# A nanobody against a Gluconobacter helix-turn-helix regulator

The starting design was a 122-residue nanobody that sat with all three CDR loops against a helix-turn-helix transcriptional regulator from Gluconobacter. All structures, and each verdict on whether a swap helped, hurt or preserved binding, were computed rather than measured.

Target: MGEALEQLLTAQEVADKLRTTPSNLYRKIKAGKFPAPIQLSIRCVRWRESDVVEWLNNLPTSVPSEADLELA

Starting design: QVQLVESGGGLVQPGGSLRLSCAASGFSIAFHWMTWVRQAPGKGPEWIADIFTDGLILRDDSTKGRFTISRDNAKNTLYLQMTSLKPEDTALYYCTAERFGPGYIRPVEKYRGPGTQVTVSS

Co-folded model of the target and the binder:
């Protein structure tokens, strides 16, 4: 009863958190610059929130460039 | 054995249309990121379009009004519908398939077909 399930995010939810679009998100993944989603079923993909947070934590701690923050 | 085999290329007049097919065997395209790429003689590869496993499509701006990517999971086949063809569309057209593990940034499977030649000339 007391354990929370891992939150699974849609492409739009991930894009919103990163202030970008799903199209840009997929471009980053193809470039090797963002983790790929879980394929739950045909046409159904999700990201673990923990994978997104881990990606954020591994960004450089110095002043980030626009490319690092998907603002370029 | 894993295979991607493109077909539907050929010689076509300017303004014409072609539908390219990329038939897959040994794996299901429903679980792979599918891509069309072309390469003209003396040029590097040029990305045309992707269709992802959630159905999202990305298309290169220069061809998006004329080229349409689609797939038929039941036939395990990817398509590229080309219209209003121009001489500068002359190239070898090939498909690729990639699958990623969850949370990975590199594909765990990557396949490419040998391509089908499209020649647009009068």
């Amino acid at each position: 009863m007391g354990e929370a399930l891992e939150q699974l995010l849609t492409a739009q939810e991930v894009a919103d958190k990163l202030r970008t679009t799903p199209s840009n998100l997929y471009r980053k993944i193809k470039a090797g610059k963002f983790p790929a989603p879980i394929q739950l079923s045909i046409r159904c993909v999700r990201w673990r929130e923990s994978d997104v947070v881990e990606w954020l934590n591994n960004l450089p701690t110095s002043v980030p460039s626009e490319a690092d923050l998907e603002l370029a | 054995q894993v295979q991607l085999v493109e077909s539907g290329g050929g010689l076509v007049q300017p303004g014409g249309s072609l539908r390219l097919s990329c038939a897959a065997s040994g794996f299901s395209i429903a679980f792979h990121w599918m891509t069309w790429v072309r390469q003209a003689p003396g040029k590097g590869p040029e990305w045309i379009a992707d269709i992802f496993t959630d159905g999202l499509i990305l298309r290169d701006d220069s061809t998006k009004g004329r080229f349409t990517i689609s797939r038929d999971n039941a036939k395990n086949t990817l398509y590229l519908q080309m219209t209003s063809l121009k001489p500068e569309d002359t190239a070898l057209y090939y498909c690729t398939a990639e699958r990623f593990g969850p949370g990975y940034i590199r594909p765990v499977e990557k396949y490419r077909g040998p391509g089908t030649q499209v020649t647009v000339s009068s």

Numbering runs sequentially along each chain, without an antibody scheme. CDR1 lay against target Gln39 and Ile42, and its Trp33 rested on the target helix carrying Tyr26, Ile29 and Lys30. CDR2 met the same helix, with a salt bridge from binder Asp50 to target Lys30. CDR3 followed a target loop, making backbone hydrogen bonds with its Ala36.

## CDR2 and CDR3, from target Tyr26 to Arg43

The first candidate was D54E+F100Y+Y104F. Binder Asp54 hydrogen-bonded to target Tyr26 and touched Val45, while binder Phe100 and the Tyr104 backbone held target Ala36. In this variant, predicted recognition of the target was about equal to that of the start, which remained the current lead. Glu54 additionally reached target Arg43 and Tyr100 reached target Ile29, but losses elsewhere, including binder Thr53's backbone bond, may have offset these gains.

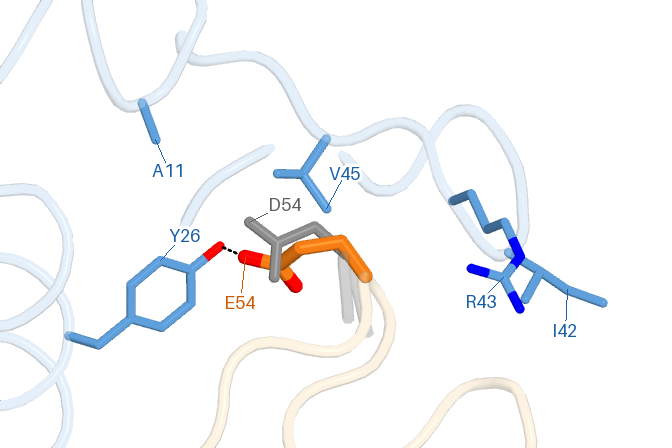
D54E near target Tyr26, Arg43 and Val45, with the old side chain gray, the new one orange and target residues blue. Here and below, any dashes link polar atoms that lie close in one sampled model; the text follows the consensus of the predictions, so the two can differ.

L58Y+G101D replaced Leu58, which lay on target Ser23 and Arg27, and Gly101, which grazed target Ala36. The variant was predicted to leave the nanobody less able to bind, and was dropped. It could not be placed reliably, so contacts could not show whether the larger ring or the new charge was responsible.

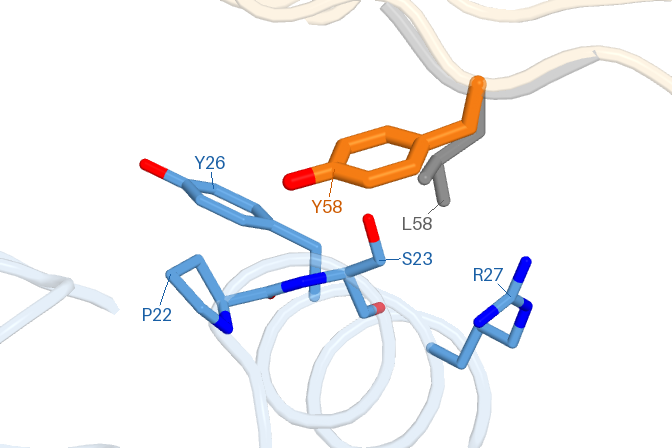
L58Y laid onto the earlier design's pose, beside target Pro22, Ser23, Tyr26 and Arg27.

T53Y+G55T changed Thr53, which hydrogen-bonded to target Gln39 and the Arg43 backbone, and Gly55, which just reached that arginine. The pair yielded a looser binder in the model, and the start stayed ahead. No dependable pose emerged, though two larger residues may have crowded this turn.

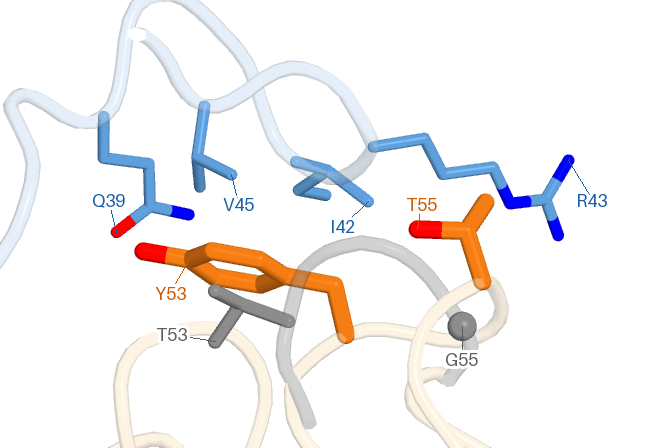
T53Y+G55T beside target Gln39, Ile42, Arg43 and Val45.

D54K+G55Q+Y104F altered the binder residues facing target Tyr26 and Val45, Arg43, and Ala36, respectively. In a word, the prediction was worse, and the swaps were set aside. The pose was uncertain. A lysine near target Arg43 might have been repelled, but that swap was not tested alone.

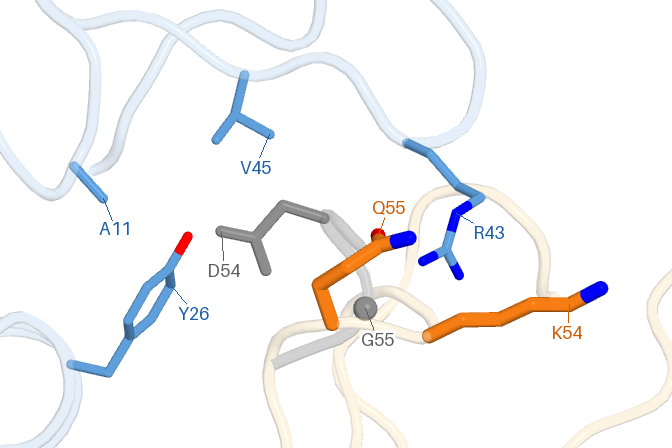
D54K+G55Q laid onto the earlier design's pose, near target Tyr26, Arg43 and Val45.

## CDR3 and CDR1, around the target's Ala36 loop

F100Y+G103I+Y104G changed three binder residues that met target Ala36, Phe100 by packing and the others by backbone hydrogen bonds. Predicted recognition improved over the start, and this candidate became the current lead. The Ala36 contacts survived and Ile103 added packing against target Pro35 and Asp51, although binder Pro102 left target Ile38. The gain could not be assigned to any one swap.

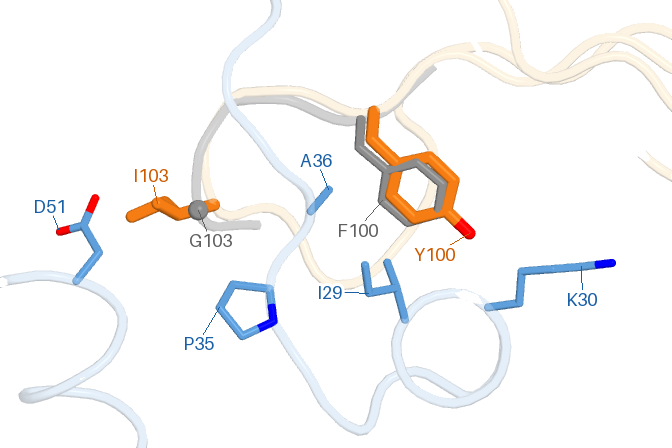
G103I+F100Y among target Ile29, Lys30, Pro35, Ala36 and Asp51.

W33L+Y100W replaced Trp33, which covered target Tyr26, Ile29 and Lys30, and Tyr100, which leaned on target Ala36. The nanobody was expected to be far less able to bind, so the current lead stood. No reliable pose was found. Leucine was perhaps too small to cover the helix, though added bulk at position 100 could also have hurt.

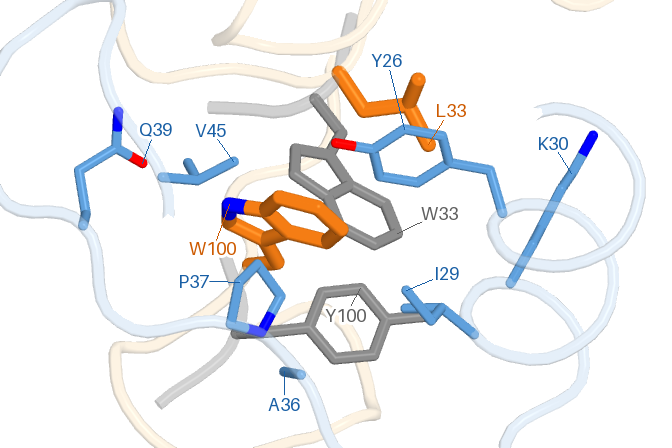
W33L+Y100W with target Tyr26, Ile29, Lys30 and Ala36.

I105Y exchanged an isoleucine that rested on target Gly32. It yielded a tighter predicted binder and was carried into the current lead. Tyr105 lay against target Phe34, Pro35 and Trp55. Aromatic rings pack well against proline and one another, which probably explained the gain.

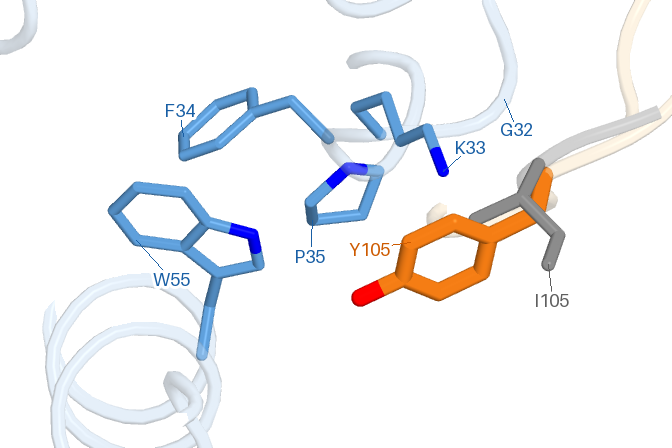
I105Y beside target Gly32, Phe34, Pro35 and Trp55.

I103K+Y105Q put polar side chains in place of that tyrosine and of Ile103, which by then touched target Pro35, Ile38 and Asp51. The computed verdict was worse, and neither swap was kept. Lys103 formed a salt bridge with target Glu54, while Gln105 reached only target Gly32 and Phe34. The charge pair apparently did not repay the lost nonpolar packing.

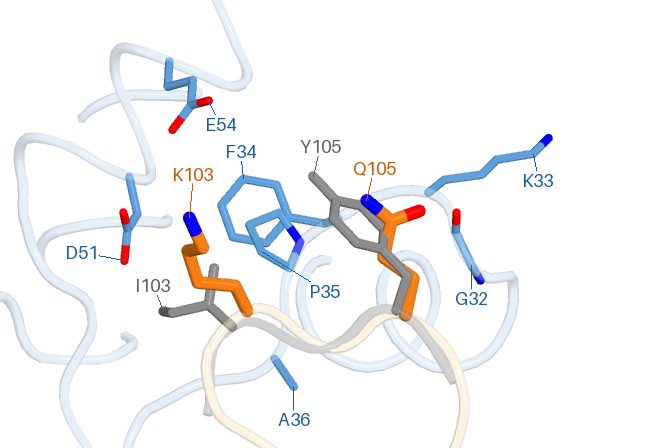
I103K+Y105Q near target Gly32, Phe34, Pro35, Asp51 and Glu54.

F31Y+I103G added a hydroxyl to Phe31, which sat on target Gln39 and Ile42, and withdrew Ile103's side chain from target Pro35, Ile38 and Asp51. Modelled recognition improved, making this the current lead. Tyr31 kept the same partners, Gly103 kept the backbone bond to target Ala36, and binder Tyr100 gained contact with target Ile29. CDR3 may have settled more comfortably, but the two swaps were not separated.

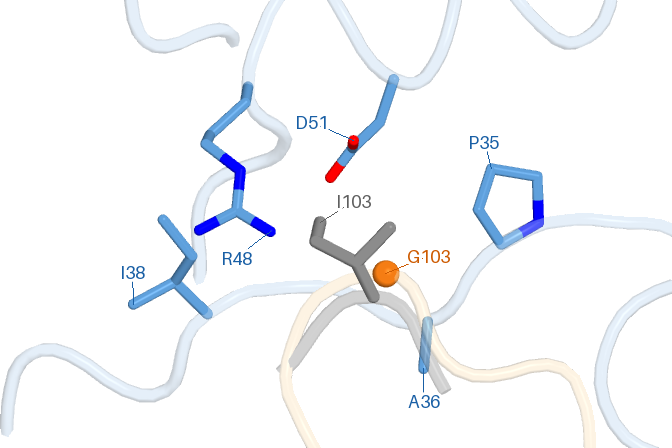
I103G beside target Pro35, Ala36, Ile38 and Asp51.

Y105Q alone replaced the ring that now spanned target Lys33, Phe34, Pro35 and Trp55. It was predicted to leave the nanobody less able to bind, so Tyr105 stayed. Gln105 touched only target Gly32 and Phe34, and binder Arg71 came close to the like-charged target Arg43. Loss of the ring's packing was the likeliest cause.

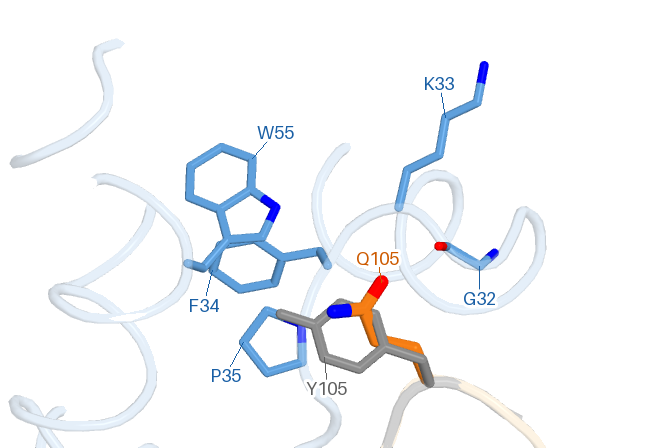
Y105Q beside target Gly32, Lys33, Phe34, Pro35 and Trp55.

## The CDR2 and CDR3 turns

G101D+G104F replaced two binder glycines at target Ala36, the first brushing it and the second bonded to its backbone. The pair yielded a far looser predicted binder and was discarded. Asp101 found no steady partner, Phe104 lost the backbone bond, and binder Thr53 lost its hydrogen bond to target Gln39. Suspicion fell on Asp101, since the first candidate had tolerated Phe104, although in a different CDR3 sequence.

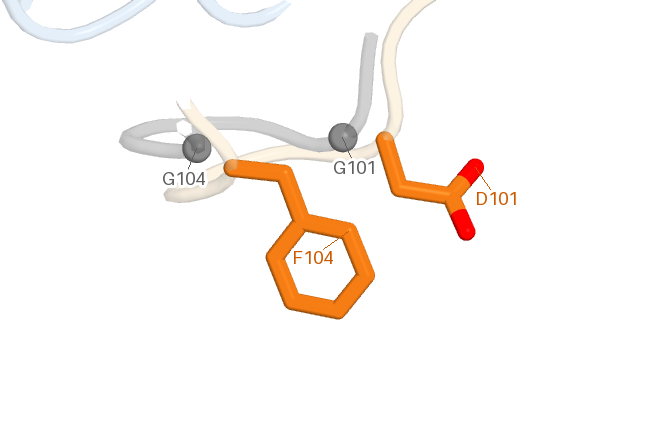
G101D+G104F, with no target residue near enough to be drawn.

G55N+G104A gave side chains to Gly55, at the edge of target Arg43, and Gly104, bonded to target Ala36. In a word, the prediction was neutral, and the current lead was retained. Asn55 leaned on the arginine without evident benefit. Ala104 preserved the backbone bond, suggesting that glycine was not essential there.

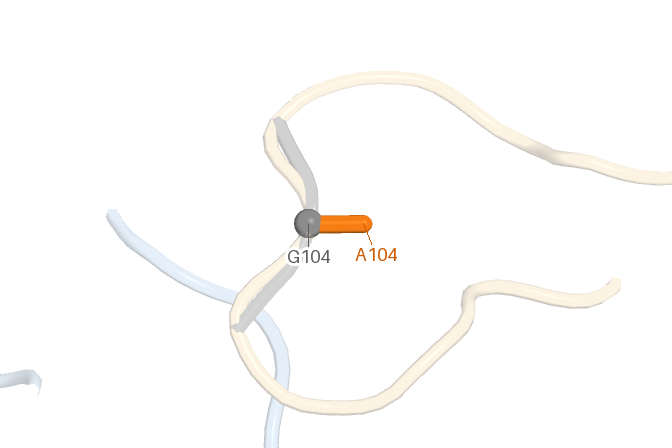
G104A, with no target residue within drawing distance.

P102G removed a proline that rested against target Ile38. Predicted recognition was about equal to that of the current lead, which kept Pro102. Gly102 only skimmed target Ala36, Pro37, Ile38, Arg48 and Asp51, so the proline's packing seemed to contribute little.

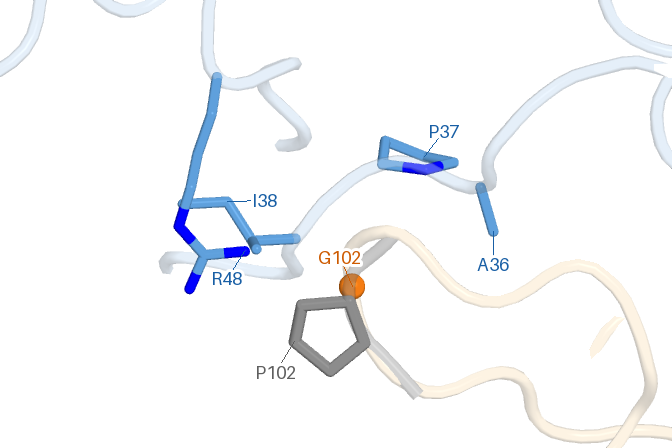
P102G near target Ala36, Pro37, Ile38 and Arg48.

## Side chains facing the target's helices and loops

Y31F+Y105P replaced the binder tyrosines lying on target Gln39 and Ile42 and on the target patch of Lys33, Phe34, Pro35 and Trp55. The nanobody was expected to be far less able to bind, and both tyrosines stayed. Phe31 held the same partners, but Pro105 merely brushed target Ile29 and Gly32, and binder Pro102 slipped off target Ile38. Proline probably did most of the damage by removing aromatic packing and constraining the backbone.

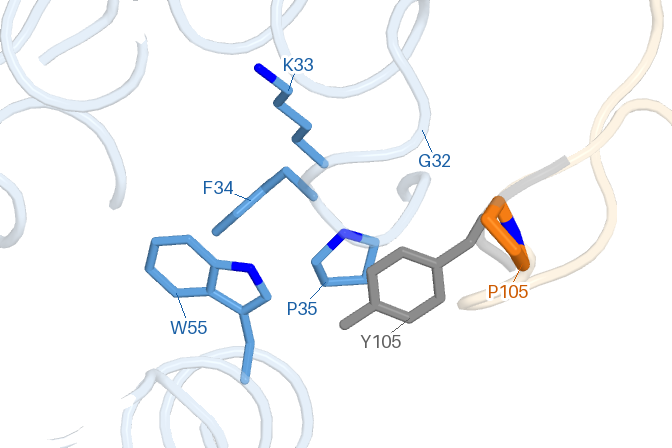
Y105P beside target Gly32, Phe34, Pro35 and Trp55.

L58I moved the branch point of a side chain lying on target Ser23 and Arg27. It yielded a roughly equivalent binder in the model and was not adopted. Ile58 met the same residues, so either aliphatic shape appeared to fit.

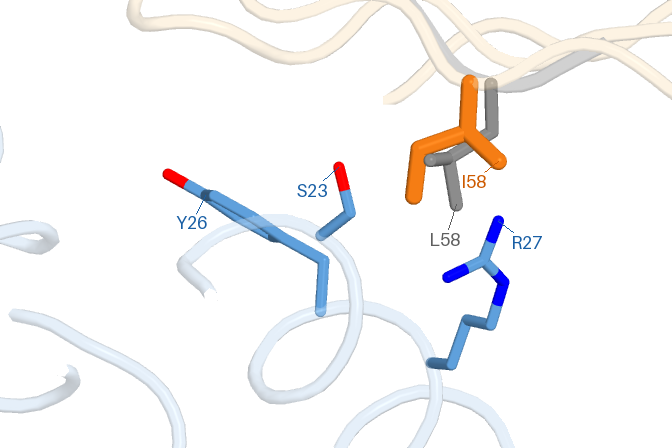
L58I against target Ser23, Tyr26 and Arg27.

G103W placed a large ring where glycine had offered only a backbone bond to target Ala36. The computed verdict was neutral, leaving the current lead unchanged. Trp103 kept that bond and touched target Phe34, Pro35, Trp47, Asp51, Val52 and Trp55. Binder Tyr105 traded its packing on target Lys33 and Trp55 for contact with Gly32 and a hydrogen bond to Trp55, while binder Tyr100 left target Ile29. The new packing seemingly came at its neighbours' expense.

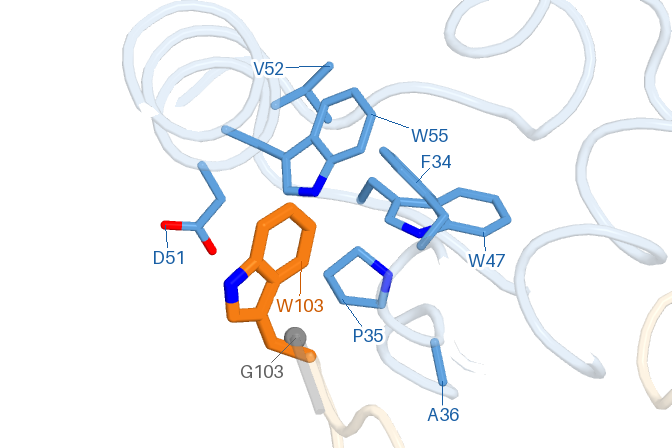
G103W among target Phe34, Pro35, Trp47, Asp51, Val52 and Trp55.

## The whole interface

The best design overall was the candidate produced by F31Y+I103G, which differed from the start by F31Y+F100Y+Y104G+I105Y. Its predicted binding was far better than the start's, and its interface was modelled with moderate confidence.

Final design: QVQLVESGGGLVQPGGSLRLSCAASGFSIAYHWMTWVRQAPGKGPEWIADIFTDGLILRDDSTKGRFTISRDNAKNTLYLQMTSLKPEDTALYYCTAERYGPGGYRPVEKYRGPGTQVTVSS

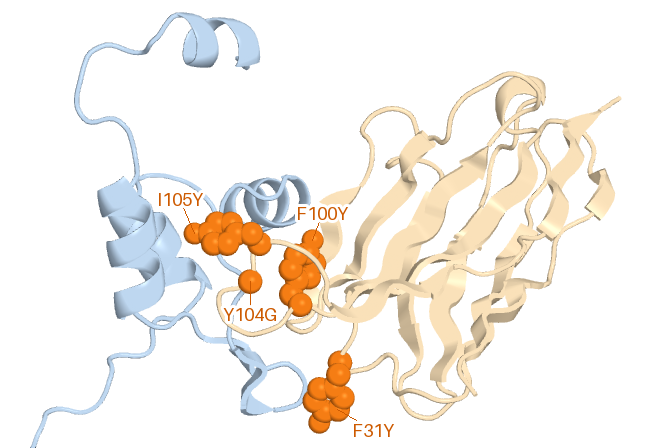
The final complex, with the target pale blue, the binder pale orange and side chains that differ from the start as orange spheres.

The predictions most clearly favored an aromatic ring at binder position 105, where tyrosine covered target Phe34, Pro35 and Trp55. They also favored keeping the backbone bonds from positions 103 and 104 to target Ala36. Glycine sufficed at both, and Trp103 or Ala104 brought no evident gain. Tyr31 on target Gln39 and Ile42, and Tyr100 on target Ile29 and Ala36, belonged to improved candidates but were never tested alone.

On the target helix, the favored designs kept the binder's aromatic Trp33 and Phe52 over target Tyr26 and Lys30, with binder Asp54 and Asp50 as their respective polar partners. Either leucine or isoleucine served at position 58. The predictions argued against glutamine at 105 and, from combined swaps only, against proline there, aspartate at 101, lysine at 54 or 103, a smaller residue at 33, tryptophan at 100 and tyrosine at 53 or 58.